The target was short-chain-enoyl-CoA hydratase from Bacillota.

Target sequence: MENVIFKHENGIAEITINRPKSLNALNTQTLKELGQVINEISERKDIYTVIITGAGEKSFVAGADITEMKDKTAIEGREMAKLAQKVFSNIENMPQIVIAAVNGYALGGGCELSMACDIRLASTKAKFGQPEVGLGIIPGFAGTQRLPRLVGKGRAKELIFTTDMIDANEAYRIGLVNKIYEPNELIDKAKEMANKIMSKGTYAVSLAKSSINNGLNMDTESAYAFEADLFGLCFSTEDQTEGMSAFVGKRKASFKGC

Starting minibinder: GRGELRRIFEVALKKLSPSIREALAKLIEEAVNGGDPEKILEALDKLAKEVRRSSASRREKELALIMIRIFQFFLRRELAAERARQ

Folding the sequences together gives this model.
């Protein structure tokens, strides 16, 4: 793979979008490479968390590749959107917990990629925005859906309609990002969070993610029934017995993910 | 993807009697390998009825039915998504 770097160690997969000369813009090849890496990771039993970041110091991902898009037909534009949406849905739905380490610009498709992740940690240098209407298009990688779910309809509409960029502090204030760190701490803090998550019952963590993501797309009664079934399934695991025995015994739990 | 089904059910399958375990594991593998969701949903409905009628313990029946409901949710979600993309 040329545009996406993947490595893993100690249960953490690290994915780096590596087109720094283009500010890590997403072209079709990069989307396909990312999709392939995500699919491979999703099947790994030895990977529990994923960190996605951008190569270099300037950008996480500064949008889709405009040169690639400019001459597309309506059908070709739709198919590019469907490709990106599928890749991003696979990130959102994978059993691993995905942390976006937003090291710089997260614009357009880059903002949308960050929102497909479970958690966004931002550098103090990060900027977020959906500038697509300034190019005569809309956020096509599901930003019209994920942004208002994260920050509310009014703030999402303001950002999309004005194309304004916001800094990390404003992104934190409105609920788009979970935490802000200095640039030189960002990756270490992302790994710290990944390790904290992995110190828990990772089987239950993955089910909690599934309950949240799927439940929010159901009516409330169906969502509660699904949650209850996942909750009940946890009682068939070794981790449930260990976690509750450790709590009662006032000792530290030793989870195995099963 | 559908690989999540294998991961979710791996531990619970071991708690089932061989006949129920084998039937459910076969359907999980069929789903993971891209099998027809409508056919698998039909087979899951049939398996649920067989589980309810079986001589298995109440605890085993309840676990198997929980697993079947979760499996059906994932398949129905995928089928709805496929129809929306067409």
């Amino acid at each position: 793979m040329e545009n996406v770097i993947f490595k893993h160690e100690n249960g953490i997969a690290e994915i780096t979008i590596n087109r720094p000369k283009s500010l890590n813009a997403l072209n079709t090849q990069t989307l396909k490479e990312l999709g392939q890496v995500i699919n491979e990771i999703s099947e790994r039993k030895d990977i529990y968390t994923v960190i996605i970041t951008g190569a270099g110091e300037k950008s996480f991902v500064a949008g889709a590749d405009i040169t690639e898009m400019k001459d597309k037909t309506a059908i070709e534009g739709r198919e590019m959107a469907k490709l990106a949406q599928k890749v991003f849905s696979n990130i959102e739905n994978m059993p691993q917990i995905v942390i976006a380490a937003v090291n710089g610009y997260a614009l357009g498709g880059g903002c949308e990629l960050s929102m497909a992740c479970d958690i966004r940690l931002a550098s103090t240098k990060a900027k977020f925005g959906q500038p697509e209407v300034g190019l005569g298009i809309i956020p096509g990688f599901a930003g019209t859906q994920r942004l208002p779910r994260l920050v509310g309809k009014g703030r999402a509409k303001e950002l999309i309609f004005t194309t304004d960029m916001i800094d990390a502090n404003e992104a934190y204030r409105i609920g788009l990002v979970n935490k802000i760190y200095e640039p030189n701490e960002l990756i270490d803090k992302a790994k710290e969070m990944a390790n904290k998550i992995m110190s828990k019952g990772t089987y239950a963590v993955s089910l909690a993610k599934s309950s949240i993501n799927n439940g929010l797309n159901m009516d409330t009664e169906s969502a509660y029934a699904f949650e209850a079934d996942l909750f009940g399934l946890c009682f068939s695991t070794e981790d449930q017995t260990e976690g509750m025995s450790a709590f009662v015994g006032k000792r530290k739990a030793s989870f195995k993910g099963c | 993807g559908r690989g999540e089904l294998r991961r979710i059910f791996e531990v619970a399958l071991k708690k089932l009697s061989p006949s129920i375990r084998e039937a459910l594991a076969k359907l999980i593998e069929e789903a993971v390998n891209g099998g027809d969701p409508e056919k698998i949903l039909e087979a899951l409905d049939k398996l649920a009825k067989e589980v309810r009628r079986s001589s298995a313990s109440r605890r085993e029946k309840e676990l198997a039915l929980i697993m079947i409901r979760i499996f059906q949710f994932f398949l129905r979600r995928e089928l709805a998504a496929e129809r929306a993309r067409q």

All structures and binding outcomes here were computed, not measured.

## Mutant 1: I70V

Our model suggested that I70V left recognition of the target about the same. In binder helix 4, Ile70 had rested against target Asp229, Leu230 and Leu233. The shorter valine let go of the aspartate but kept both leucines, which may have been enough. The starting design remained the reference.

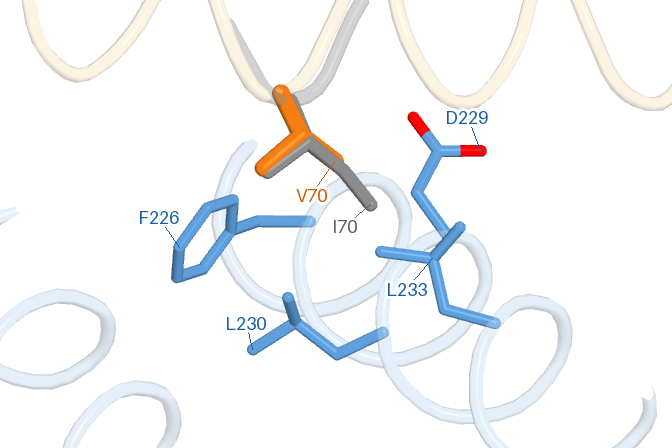
I70V beside target Phe226, Asp229, Leu230 and Leu233, with the old side chain gray, the new one orange and target residues blue. These views use one predicted model apiece and draw its polar contacts as dashes; the description keeps to bonds found in a majority of the models.

## Mutant 2: R7W

With R7W, recognition was predicted to improve. Arg7 in binder helix 1 had touched target Pro95, whereas tryptophan also reached Ser206, Leu207 and Ser210, its broad ring probably burying more surface. Binder Glu4 gained hydrogen bonds to target Ser210 and Asn214, although binder Phe9 and Ile70 left target Leu233. This mutant became the reference.

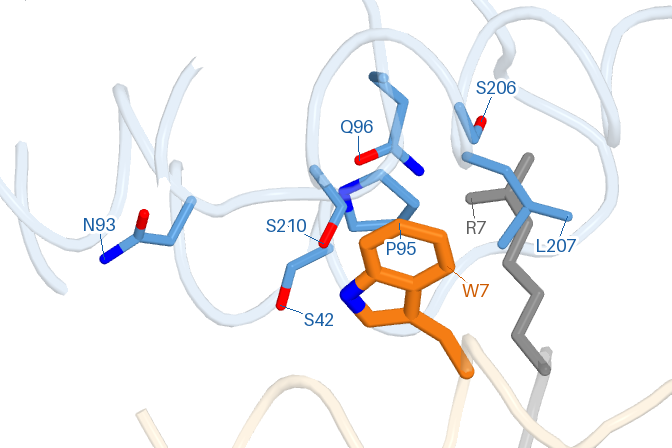
R7W with target Pro95, Ser206, Leu207 and Ser210.

## Mutant 3: I8V

Predicted binding with I8V held. This helix 1 position lost contact with target Leu207 but kept its backbone hydrogen bond to Tyr203, which needs no particular side chain. The reference was unchanged.

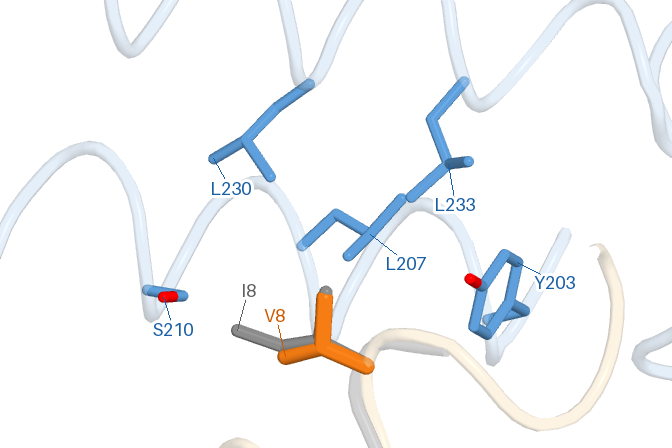
I8V near target Tyr203 and Leu207.

## Mutant 4: R6K and R85W

If I had to sum up the prediction for R6K with R85W, it'd be "far better". Lys6 in helix 1 preserved arginine's salt bridge to target Glu43. In helix 4, Arg85 had lacked a stable partner, while tryptophan lay against target Arg78 and Lys82, whose long side chains can suit an aromatic face. Binder Trp7 also traded target Ser210 for Tyr203, and binder Glu4 lost its hydrogen bonds.

Trp85 looked the likelier contributor, but neither substitution was tested alone. Both were carried into the new reference.

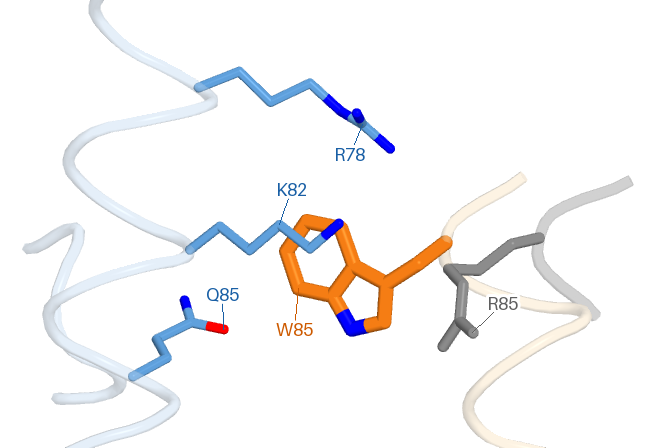
R85W with target Arg78, Lys82 and Gln85, the old binder overlaid on the new pose.

## Mutant 5: R59Y and R69Y

When introduced into helix 4, R59Y and R69Y severely impaired modelled binding. Position 59 only skimmed the target near Phe235 either way. Tyr69 merely grazed target Asp229, where arginine had formed a salt bridge, and binder Ile70 lost target Leu230. The missing charge pair was a plausible cause, though not an isolated one. Neither substitution was kept.

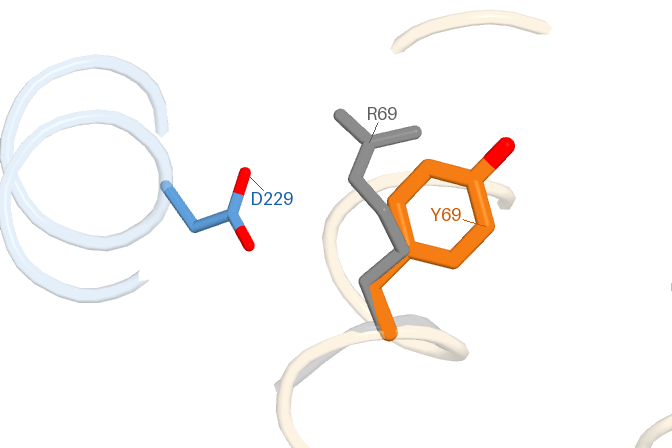
R69Y beside target Asp229.

## Mutant 6: F73V and R77K

Our model suggested that F73V with R77K made little difference to recognition. In helix 4, Val73 kept target Phe226 but gave up Asn214 and Met218, while Lys77 preserved arginine's hydrogen bond to Asn214. Binder Glu4 regained its hydrogen bonds, perhaps compensating. The reference stood.

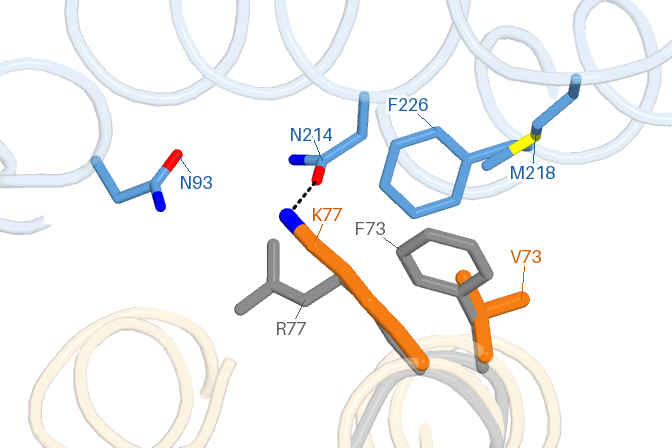
F73V and R77K with target Asn93, Asn214, Met218 and Phe226.

## Mutant 7: W7Y and W85E

With W7Y and W85E, recognition was predicted to deteriorate sharply. The smaller Tyr7 retained target Pro95 and Ser206 but lost Tyr203 and Leu207. Glu85 formed a salt bridge with target Lys82 but left Arg78. The new charge pair apparently could not make up for losing both tryptophans, and the mutant was dropped.

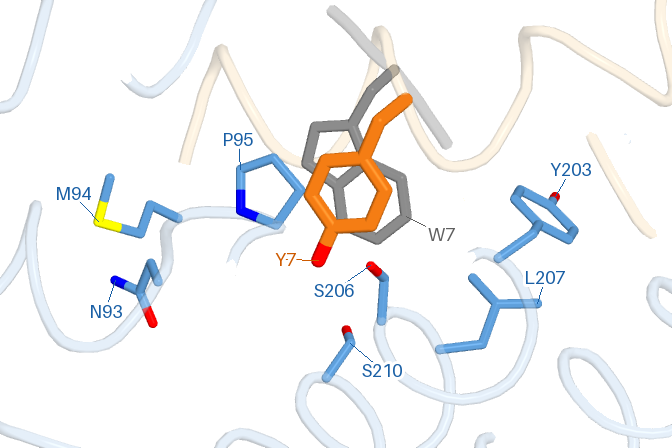
W7Y with target Pro95, Tyr203, Ser206 and Leu207.

## Mutant 8: A81R

Computed binding with A81R stayed level. Neither alanine nor arginine made lasting contact from this helix 4 position, so the added charge presumably had no partner. Ala81 stayed.

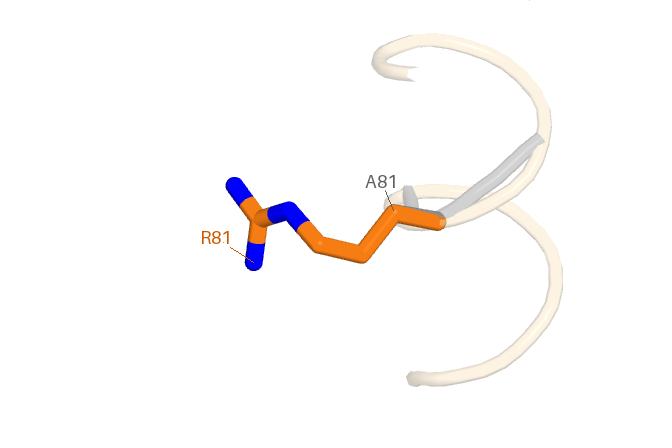
A81R, with no target residue close enough to draw.

## Mutant 9: R69K and I70Y

In short, the prediction for R69K with I70Y was "much worse". Lys69 kept the salt bridge to target Asp229. Tyr70 left that aspartate, stayed on target Leu230, reached Phe226 and hydrogen-bonded to Ser210. Elsewhere, binder Lys6 lost its bridge to target Glu43, and binder Phe74 lost target Phe226. The bulky tyrosine may have unsettled the wider fit, though R69K could have contributed. Both were discarded.

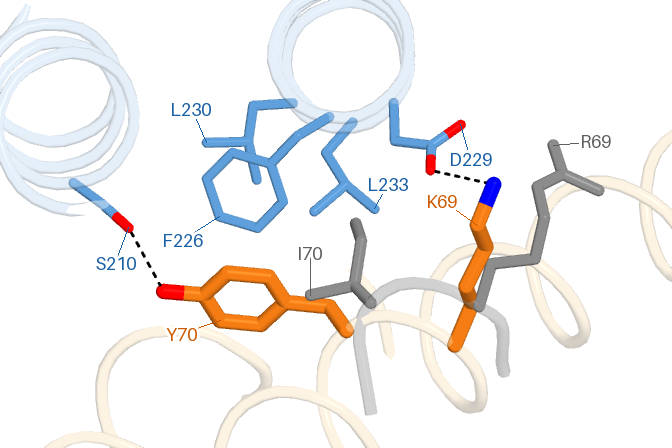
R69K and I70Y with target Ser210, Phe226, Asp229 and Leu230.

## Mutant 10: I70Q

Introduced into the reference, I70Q impaired predicted binding. Glutamine kept isoleucine's target partners, Asp229 and Leu230, added Phe226 and hydrogen-bonded to Asp229, so the contacts alone did not explain the decline. Partly burying a polar amide may have cost more than the bond repaid. Ile70 stayed.

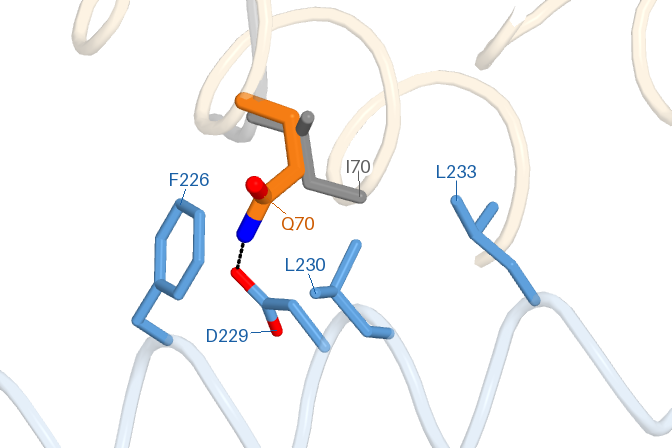
I70Q with target Phe226, Asp229, Leu230 and Leu233.

## Mutant 11: F74W

Our model suggested that F74W hindered recognition. Phe74 in helix 4 had sat against target Phe226, but tryptophan found no stable contact, perhaps because the larger ring did not fit there. Binder Glu4 and Val11 also lost target Asn93 and Tyr203, respectively. The reference kept Phe74.

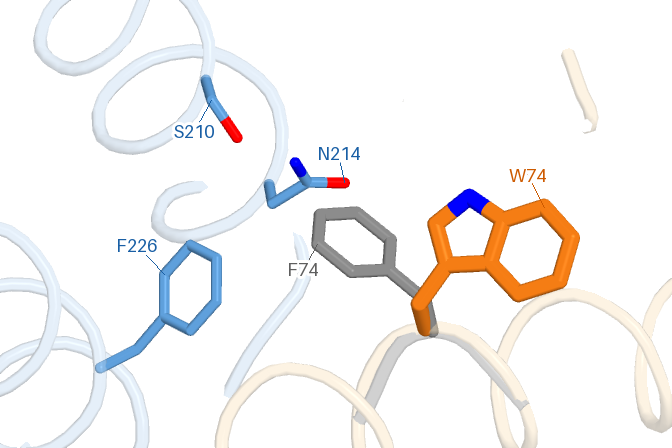
F74W near target Ser210, Asn214 and Phe226.

## Mutant 12: W7A and F74S

With W7A and F74S, computed recognition deteriorated. Ala7 gave up tryptophan's whole patch around target Pro95 and Leu207, and Ser74 no longer reached target Phe226. New contacts elsewhere, including binder Phe9 with target Leu233, apparently did not replace the two rings. Neither substitution went forward.

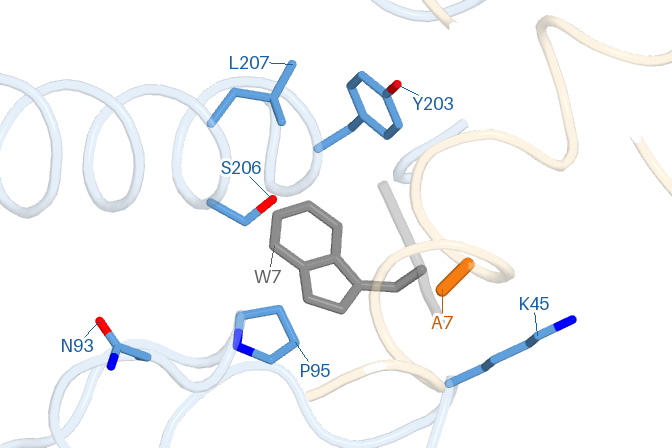
W7A with target Pro95, Tyr203, Ser206 and Leu207.

## Mutant 13: E10D and R59S

Modelled binding with E10D and R59S held. Asp10 in helix 1 maintained glutamate's salt bridge to target Lys45 despite its shorter reach, and Ser59 lost only a glancing contact with target Phe235. The reference was retained.

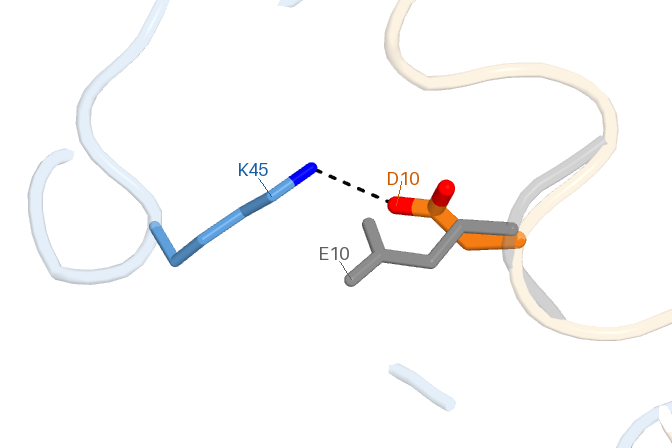
E10D beside target Lys45.

## Mutant 14: I66L and I70T

In a word, the prediction for I66L with I70T was "worse". Leu66 in helix 4 kept target Asp229 and added Gly232 and Leu233. Thr70 only brushed target Phe226, Asp229 and Leu230, where isoleucine had sat against the latter two. A small polar residue probably suited position 70 poorly, although I66L was not tested separately. Both were dropped.

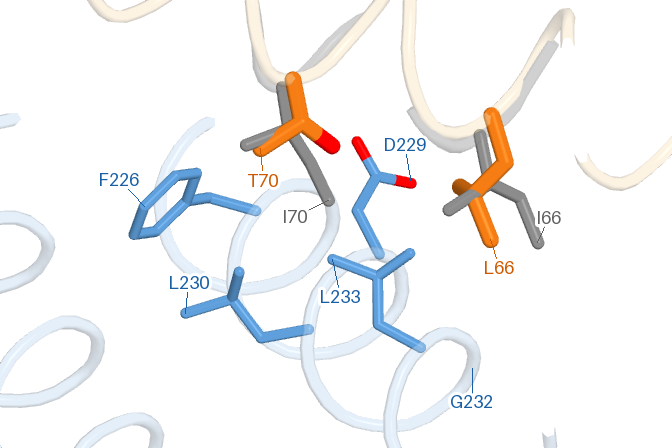
I66L and I70T with target Asp229, Leu230, Gly232 and Leu233.

## Mutant 15: F73V

When introduced alone, F73V had essentially no effect on predicted binding. Valine again kept target Phe226 while losing Asn214 and Met218. Binder Arg77 lost its hydrogen bond to target Asn214, but binder Glu4 bonded to that residue and Ser210, possibly offsetting the loss. The reference stood.

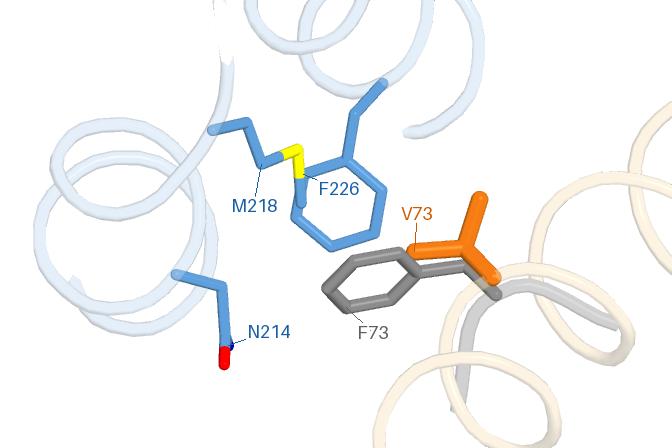
F73V with target Asn214, Met218 and Phe226.

## The resulting design and what the target wants

The best design was mutant 4, carrying R6K, R7W and R85W. It was predicted to bind far better than the start, with a confidently modelled interface.

Final sequence: GRGELKWIFEVALKKLSPSIREALAKLIEEAVNGGDPEKILEALDKLAKEVRRSSASRREKELALIMIRIFQFFLRRELAAERAWQ

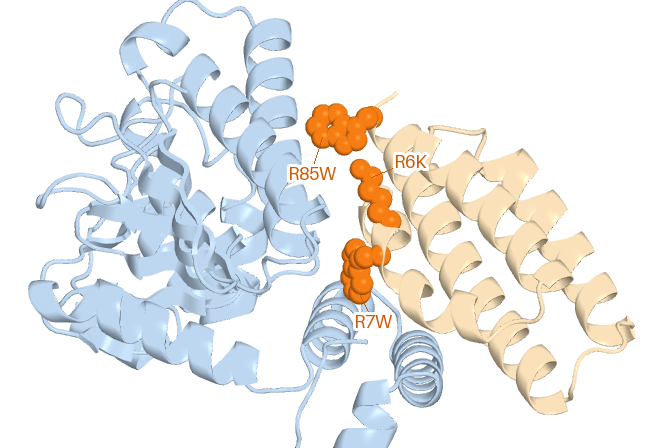
The final complex, with the target pale blue, the binder pale orange and side chains that differ from the start as orange spheres.

On binder helix 1, the predictions favored tryptophan at position 7, spanning target Pro95, Tyr203, Ser206 and Leu207. A positive residue at 6 and an acidic one at 10 paired with target Glu43 and Lys45, though neither charge was ever removed to test its worth.

On helix 4, they favored a positive residue at 69 facing target Asp229, a compact hydrophobic residue such as isoleucine or valine at 70 against target Leu230, and phenylalanine at 74 against target Phe226. They also favored tryptophan at 85, alongside target Arg78 and Lys82. The evidence for 69 and 85 came only from paired substitutions.

Binder positions 8, 10, 73 and 77 tolerated smaller residues of similar character, while 59 accepted serine and 81 arginine. The predictions argued against polar residues at 70 and tryptophan at 74. Less directly, they argued against shrinking Trp7, Phe74 or Trp85, or removing the charge at 69.